Client: How does a binder grip a surface where exposed aromatic rings sit among lysines and arginines? My target is a 4'-phosphopantetheinyl transferase superfamily protein from Xanthocytophaga.

Its sequence: MPLSKNECINDSCIWGIWEINETLEELYHLWHPNEHDTAYLLSISHEGRRKQTLASRILVQYLLHHWGKPYQGILKNWQGRPLLVEHEYYVSVSHTEKYAAAILHKSSPVGIDIEPVKEKMRRIIPRVLSLQEYEHAQDNIEKYCVYWCAKEALYKLYSQRQLSFRDQIYVENFDIYENGTLFGTVKADTHNTSYTIFYQKITSFIVAYTFKGEIST

The starting 94-residue minibinder: SDYPMAMLVFLRLMPIYDEVKGKMTADEFKEFADLRSEAQGYLSQLQDLYNQEVDPDEDIEKAFDIHMESKKIKAKLYKTKDKMHKLLMKVKNN

Modelled complex:
Amino acid sequence: MPLSKNECINDSCIWGIWEINETLEELYHLWHPNEHDTAYLLSISHEGRRKQTLASRILVQYLLHHWGKPYQGILKNWQGRPLLVEHEYYVSVSHTEKYAAAILHKSSPVGIDIEPVKEKMRRIIPRVLSLQEYEHAQDNIEKYCVYWCAKEALYKLYSQRQLSFRDQIYVENFDIYENGTLFGTVKADTHNTSYTIFYQKITSFIVAYTFKGEIST
Amino acid sequence: SDYPMAMLVFLRLMPIYDEVKGKMTADEFKEFADLRSEAQGYLSQLQDLYNQEVDPDEDIEKAFDIHMESKKIKAKLYKTKDKMHKLLMKVKNN
Repeated sequence: MPLSKNECINDSCIWGIWEINETLEELYHLWHPNEHDTAYLLSISHEGRRKQTLASRILVQYLLHHWGKPYQGILKNWQGRPLLVEHEYYVSVSHTEKYAAAILHKSSPVGIDIEPVKEKMRRIIPRVLSLQEYEHAQDNIEKYCVYWCAKEALYKLYSQRQLSFRDQIYVENFDIYENGTLFGTVKADTHNTSYTIFYQKITSFIVAYTFKGEIST
Repeated sequence: SDYPMAMLVFLRLMPIYDEVKGKMTADEFKEFADLRSEAQGYLSQLQDLYNQEVDPDEDIEKAFDIHMESKKIKAKLYKTKDKMHKLLMKVKNN
């Protein structure tokens, strides 16, 4: 019930979703205390957001256990990229009031995002999509959410710098299914990098994740 | 989304600074101090954005604006933090 989904993509990559039904107190009992998470959690004054954050850390703890590794928290490197303490594994987390999502990778930067599918997204989507992407979406709210989720996941993977979602992250057209594969390009400075993005519908939410074998130095 | 505390940003820098401060020139001290002041400015901006956060169900455009501005300021903060780290490592290896 807490862990509602998990999947080993390969020997180096696992992701999952945690359905948040616990109280904050119950989540603290599940959590393996560590100084890095403690410091971060103390910086969050909003109780609901602290609950969501804590659930995301517990999810990471459970996913790491699939590799037989102890959880010691998350620390951001000098470029702001989150890594698992002790292991130097890559991690990305995302949460809503209902779900936490996480992805781990032993050797590649990663990104994950989970978002509710809501009509209100129409009001912001022109600031997220290029003209081509907006046209390709054909005013389909689920496609808007997939585009948004995919770009958030790519941004997290590429988190060393500021990126314009509309101008620097392009996702190719796609047909909407219960799950699928997307192709994206990040245009940054002196080069363009192509990525594969995966998405799934989870109740009224979209989760998208991405990873690449390349590590920026 | 959530703003990291000043302590989290500086947590790993200050041991290095304490190790190398005795070897720093006046120019290096000034450069580090300027970068630290810049980083603290970004942290203040992130705190202000955090205090302004709204429920997307109540005002999605404001929530989006805050979200995107936070990403921008975080990117600047980590760029400044990286410069501080590089400065300290330059002193350490000198």

Consultant: It has to cover the rings while leaving the charges water or a partner. Every structure and binding outcome here is computed, not measured. Each step builds on the best design so far, the incumbent, and is compared with it.

Client: Is the M7->K variant predicted to be a stronger binder?

Consultant: Yes, stronger, so it becomes the incumbent. Neither methionine nor lysine at this helix 1 position keeps in contact with the target, so the contacts don't explain the gain.

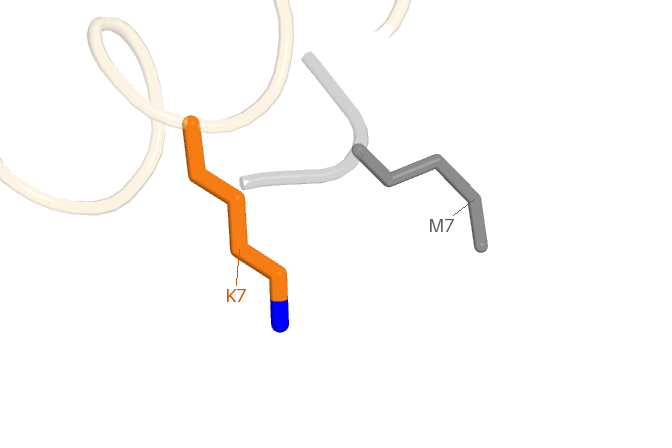
M7->K, with the old binder laid onto the new pose, the old side chain gray and the new orange; target residues, blue in other close-ups, are too distant to appear. Here and below, any dashes link polar atoms that lie close in one sampled model; the text follows the consensus of the predictions, so the two can differ.

Client: Is the modelled effect of K72->G on affinity positive, negative, or null?

Consultant: Null, and the incumbent stays. In helix 3, the binder's K72 rests against target Q162, which glycine only grazes. That contact appears dispensable.

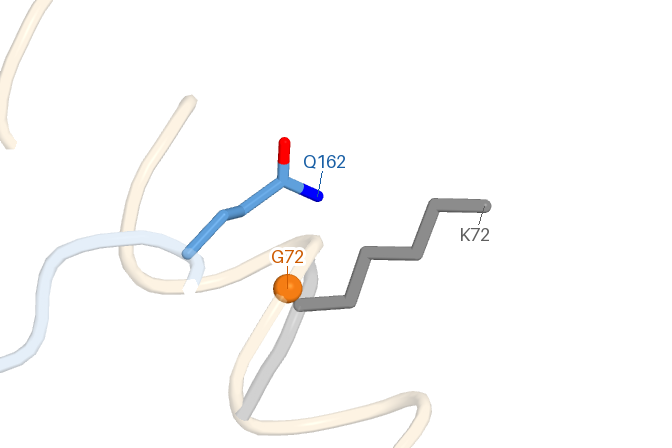
K72->G beside target Q162.

Client: How would you classify M5->E, V9->N and R12->K together: enhancing, neutral, or detrimental?

Consultant: Detrimental to predicted affinity. In binder helix 1, E5 adds a salt bridge to target K76. But V9 and R12 both lie against target W78, and their replacements lose that packing, along with arginine's hydrogen bond to the target's K76 backbone. Those losses probably outweigh the new charge pair.

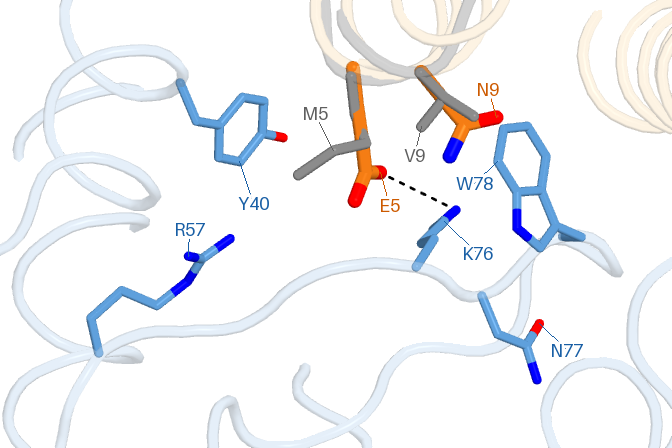
M5->E and V9->N near target Y40, K76, N77 and W78.

Client: Do L13->W, E61->K and K74->I make a stronger binder?

Consultant: No, it's predicted to be weaker. Despite its size, the binder's W13 hardly reaches target W78, where leucine packs. In helix 3, I74 loses touch with target Q160, while K61 stays against target R123, bringing like charges together. Any of these could contribute.

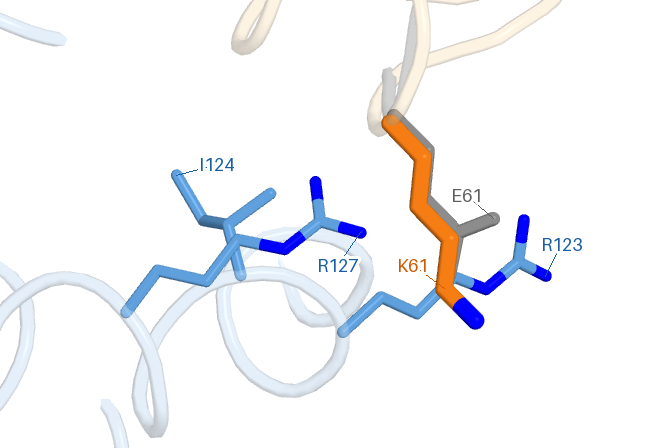
E61->K with target R123, I124 and R127.

Client: What is the computed effect of L13->M alone?

Consultant: Null, so leucine stays. Both side chains lean on target W78, suggesting that a flexible hydrophobic chain of similar size serves equally well.

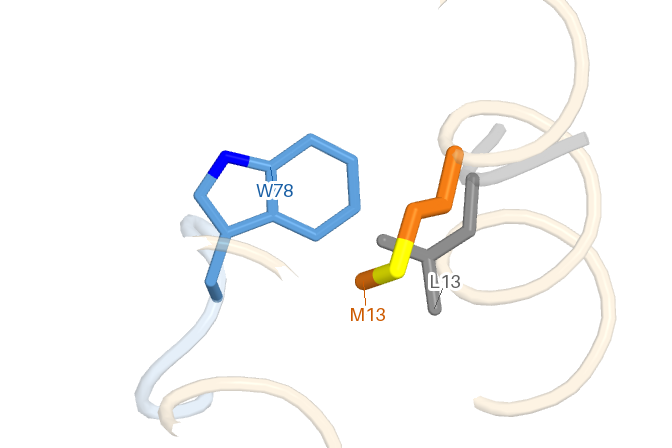
L13->M beside target W78.

Client: How would you classify E61->Q?

Consultant: Detrimental to modelled affinity. The binder's glutamate lies against target R123, whereas glutamine hydrogen-bonds to that residue's backbone and to target R127. The two are nearly the same size, so negative charge near these arginines probably matters more than the added bonds. That also fits the earlier set containing E61->K.

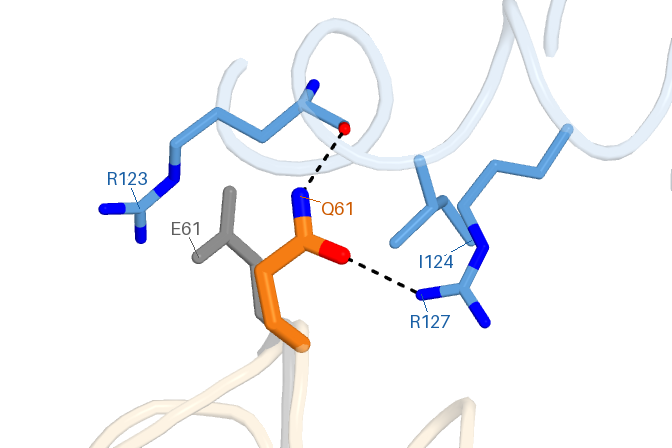
E61->Q with target R123, I124 and R127.

Client: Is a variant with M5->L, D65->W and A75->K stronger?

Consultant: No, it's expected to bind more weakly. Binder L5 still meets target Y40 and K76, and K75 in helix 3 gains contacts with target Y155 and S159. However, W65 forfeits aspartate's salt bridge to target R127. Losing another acid near the arginines is a plausible cause, though it isn't isolated.

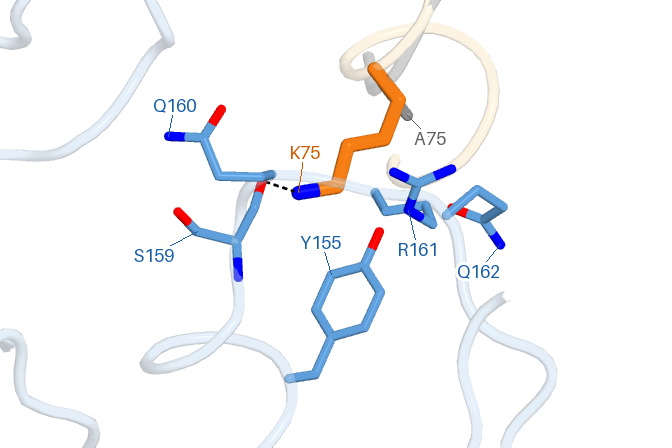
A75->K among target Y155, S159, R161 and Q162.

Client: Are S1->T, D2->Q and D82->S positive, negative, or null together?

Consultant: Negative for predicted affinity. The binder's first residue has little contact to lose, but D2 hydrogen-bonds to target Y40 and pairs with target K76, and glutamine does neither. In helix 3, S82 loses aspartate's hydrogen bond to target Q79. Either loss could loosen the fit.

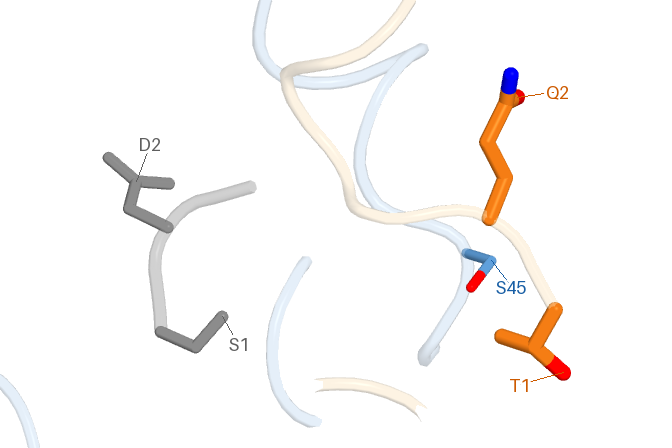
D2->Q and S1->T near target S45, with the old binder laid onto the new pose.

Client: Where do D2->E, E53->V and D82->M fall?

Consultant: Strongly detrimental, by prediction. Binder E2 keeps its charge yet loses target Y40 and K76. In a binder loop, V53 trades a salt bridge with target R49 for packing against target H46, and M82 trades the bond to target Q79 for contact with target W78. Nonpolar contact seems a poor replacement for these polar pairings.

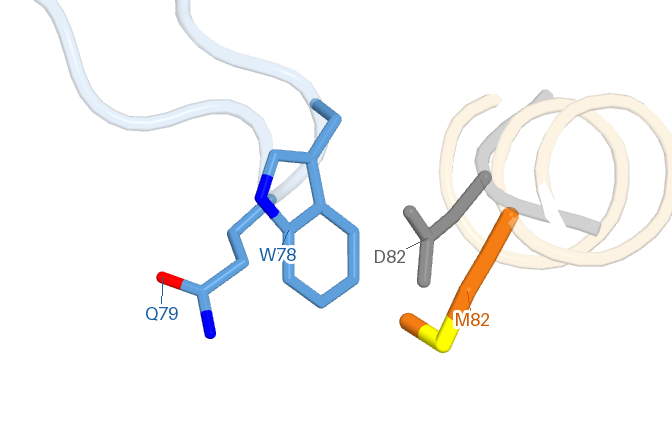
D82->M beside target W78 and Q79.

Client: Do D2->E, R12->W and Y78->F strengthen binding?

Consultant: No, modelled binding is far weaker. Binder E2 again lacks a partner, and neighbouring P4 and M5 come away from target Y40. W12 meets target N77 and W78 but lacks arginine's bond to the K76 backbone. In binder helix 3, F78 keeps target G80 while losing Q79 and Q160. The blame can't be apportioned.

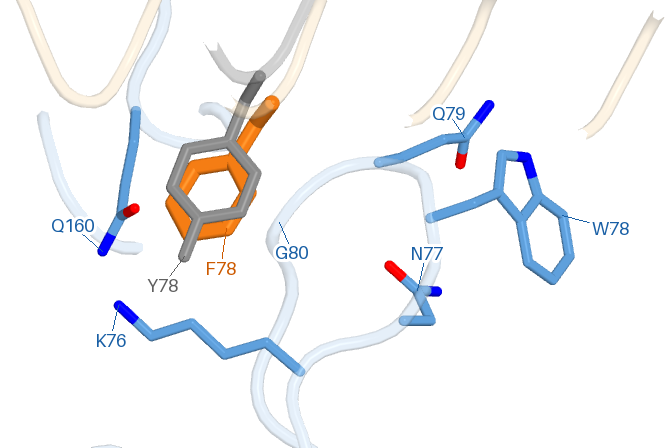
Binder Y78->F near target W78, Q79, G80 and Q160.

Client: What effect do L13->I, P56->K and I60->T have on predicted affinity?

Consultant: Negative. Binder I13 still contacts target W78, and K56 in the loop gains a salt bridge to target E115. But where I60 in helix 3 spans target K120, R123 and I124, the smaller, polar threonine reaches only K120. Lost hydrophobic cover may be the cost.

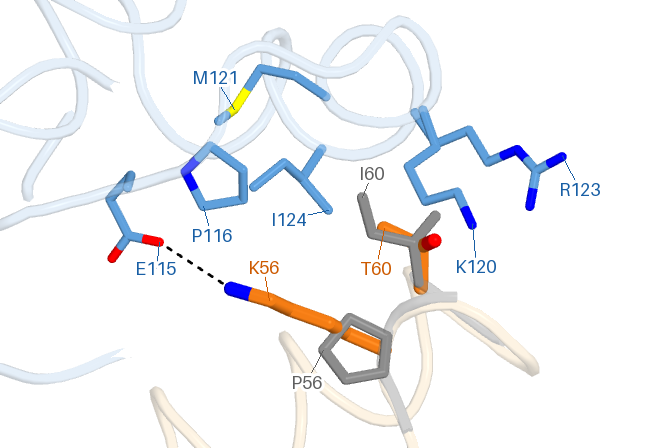
I60->T and P56->K with target E115, K120, R123 and I124.

Client: Are F64->I, M68->Y and K81->R enhancing, neutral, or detrimental?

Consultant: Strongly detrimental in the prediction, which yields no reliable bound arrangement to inspect. In the incumbent's helix 3, F64 nestles among target I124, R127, V128 and W148, M68 meets target F165, and K81 only brushes target W78. Removing one ring and adding another a turn away may spoil the hydrophobic fit.

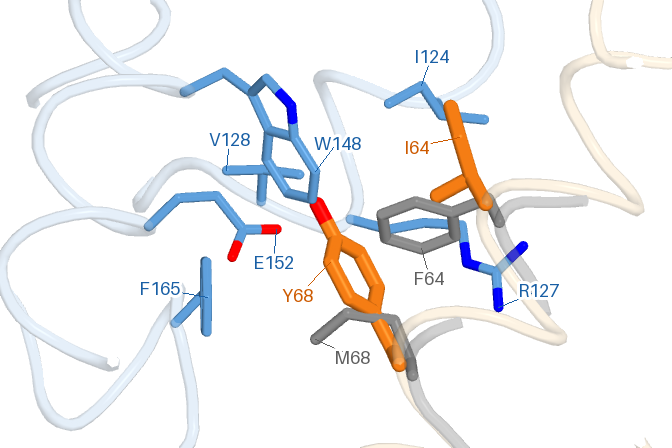
F64->I and M68->Y laid onto the incumbent's pose, with target I124, R127, V128, W148 and F165.

Client: Is the I60->V variant a stronger binder?

Consultant: No, it's predicted to bind about as well, and isoleucine stays. Valine keeps target K120 and R123 but loses I124, so that contact seems unnecessary. Valine resembles threonine in shape, which suggests the earlier setback involves polarity or the accompanying substitutions.

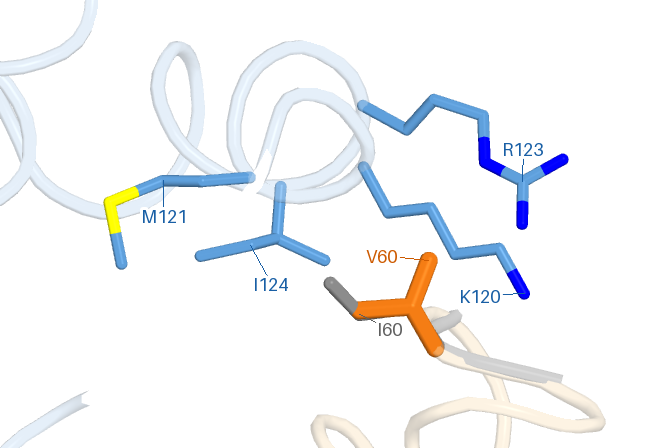
I60->V with target K120, R123 and I124.

Client: Is the effect of K71->L, K74->Q and K81->M positive, negative, or null?

Consultant: Positive for computed affinity, and all three helix 3 substitutions join the incumbent. L71 gives up a salt bridge to target E152 but keeps packing against target Y155 and F165. Q74 hydrogen-bonds to target Q160, where lysine simply rests, and M81, like lysine, only skims target W78. Leucine may suit the aromatic neighbours, and shedding positive charge may suit this basic site, but no substitution earns the credit alone.

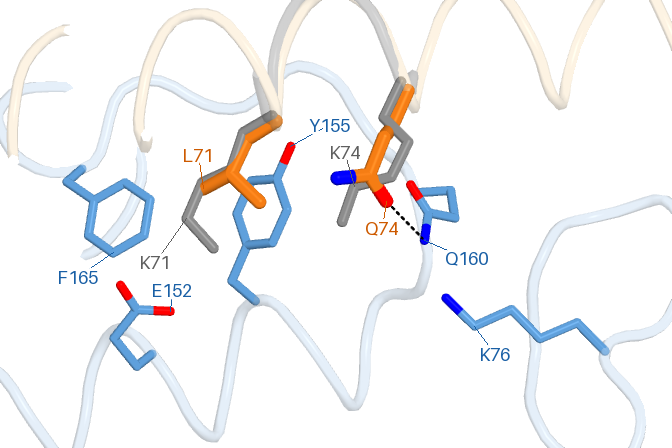
K71->L and K74->Q with target E152, Y155, Q160 and F165.

Client: How would you classify H85->N?

Consultant: Neutral in the model, so it isn't kept. Late in helix 3, asparagine reproduces both histidine's packing and its hydrogen bond with target W78, which probably explains the tie.

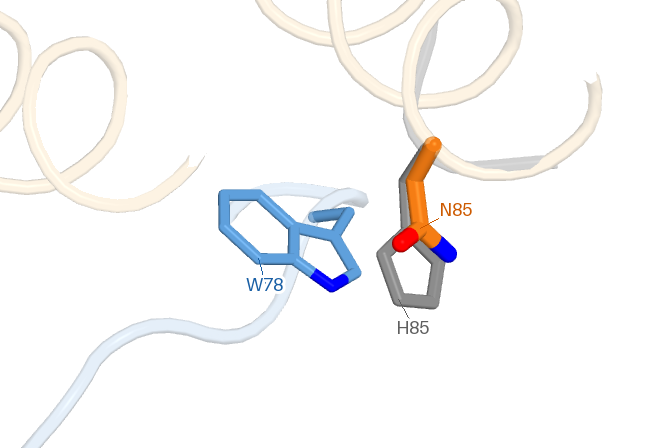
H85->N beside target W78.

Client: Do V9->A, H67->Y and Y78->F make a stronger binder?

Consultant: No, expected binding is similar, and the incumbent stands. Binder A9 replaces packing against target W78 with a backbone hydrogen bond. Y67 preserves histidine's contact with target W148 and bond to E152. Binder F78 this time retains target Q79 and Q160, so phenylalanine is tolerable in this company.

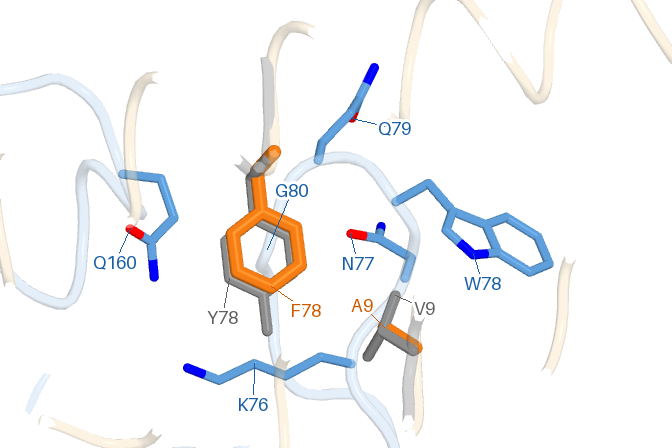
Binder Y78->F and V9->A near target K76, W78, Q79 and Q160.

Client: What is the predicted effect of I16->L, Y50->H and K72->H?

Consultant: Null, and none is carried forward. Binder L16 loses target W78, H50 in helix 2 loses tyrosine's hydrogen bonds to target S45, and position 72 remains marginal beside target Q162. The lost contacts may contribute little, though compensation is possible.

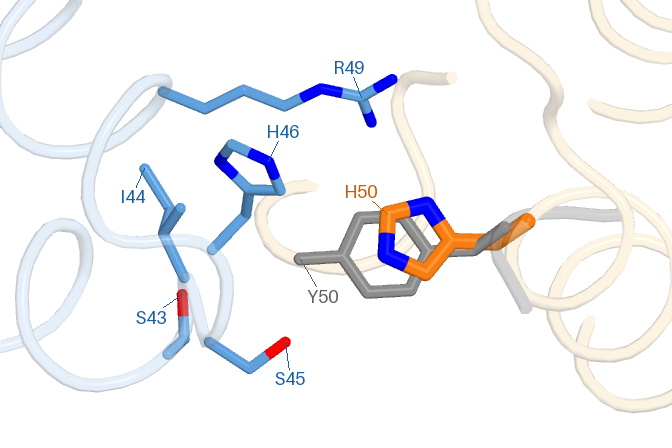
Y50->H near target S45, H46 and R49.

Client: Is I60->Y enhancing, neutral, or detrimental?

Consultant: Neutral for modelled affinity, so isoleucine remains. Tyrosine keeps target K120 and I124 and exchanges R123 for M121. Together with valine, it suggests this position accepts varied sizes given enough nonpolar surface.

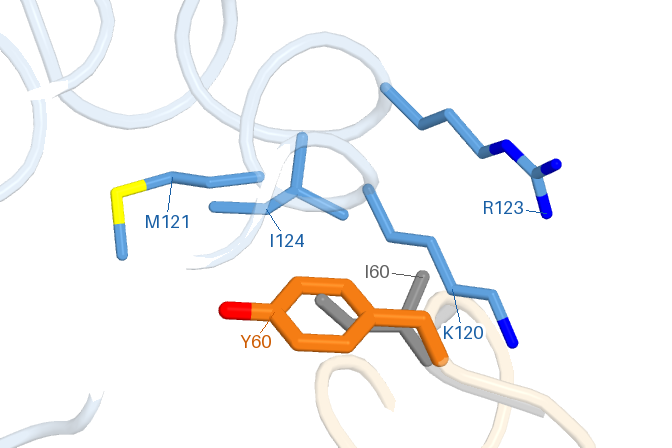
I60->Y with target K120, M121, R123 and I124.

Client: Which design is best overall?

Consultant: The one carrying M7->K, K71->L, K74->Q and K81->M. It is predicted to bind far better than the start, with a confidently modelled interface.

Its sequence: SDYPMAKLVFLRLMPIYDEVKGKMTADEFKEFADLRSEAQGYLSQLQDLYNQEVDPDEDIEKAFDIHMESLKIQAKLYKTMDKMHKLLMKVKNN

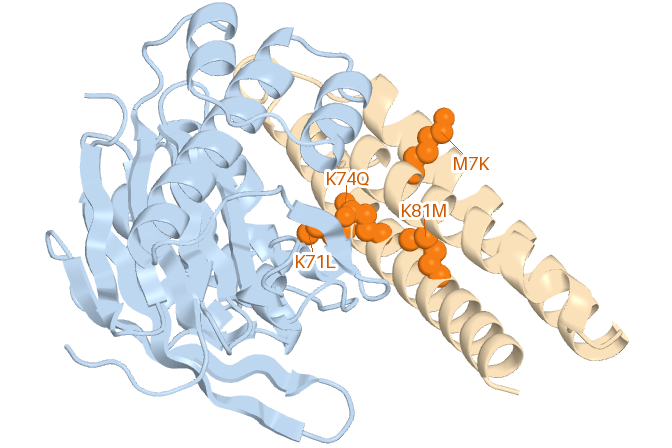
The final complex, with the target pale blue, the binder pale orange and side chains that differ from the start as orange spheres.

Client: So what does this target want from a binder?

Consultant: The predictions favor a hydrophobic face on binder helix 3: F64 against target I124, V128 and W148, M68 against F165, and L71 against Y155 and F165, with isoleucine, valine or tyrosine at binder position 60. From helix 1, V9, R12 and L13 gather around target W78, with the arginine also bonding to the target backbone.

Around that packing, they favor binder acids facing target bases: D2 at K76, E53 at R49, E61 at R123 and D65 at R127. Binder Q74 and D82 add hydrogen bonds to target Q160 and Q79. Of those acids, only E61 is tested alone, and the case for F64, M68 and L71 also rests on grouped substitutions.

The predictions argue against removing those acids, lengthening D2, replacing R12, or reshaping positions 64 and 68 together. They favor uncharged residues at 71, 74 and 81 as a set, yet welcome lysine at position 7, off the interface. Even a new salt bridge or hydrogen bond can accompany weaker predicted binding when existing packing or charge matching is lost.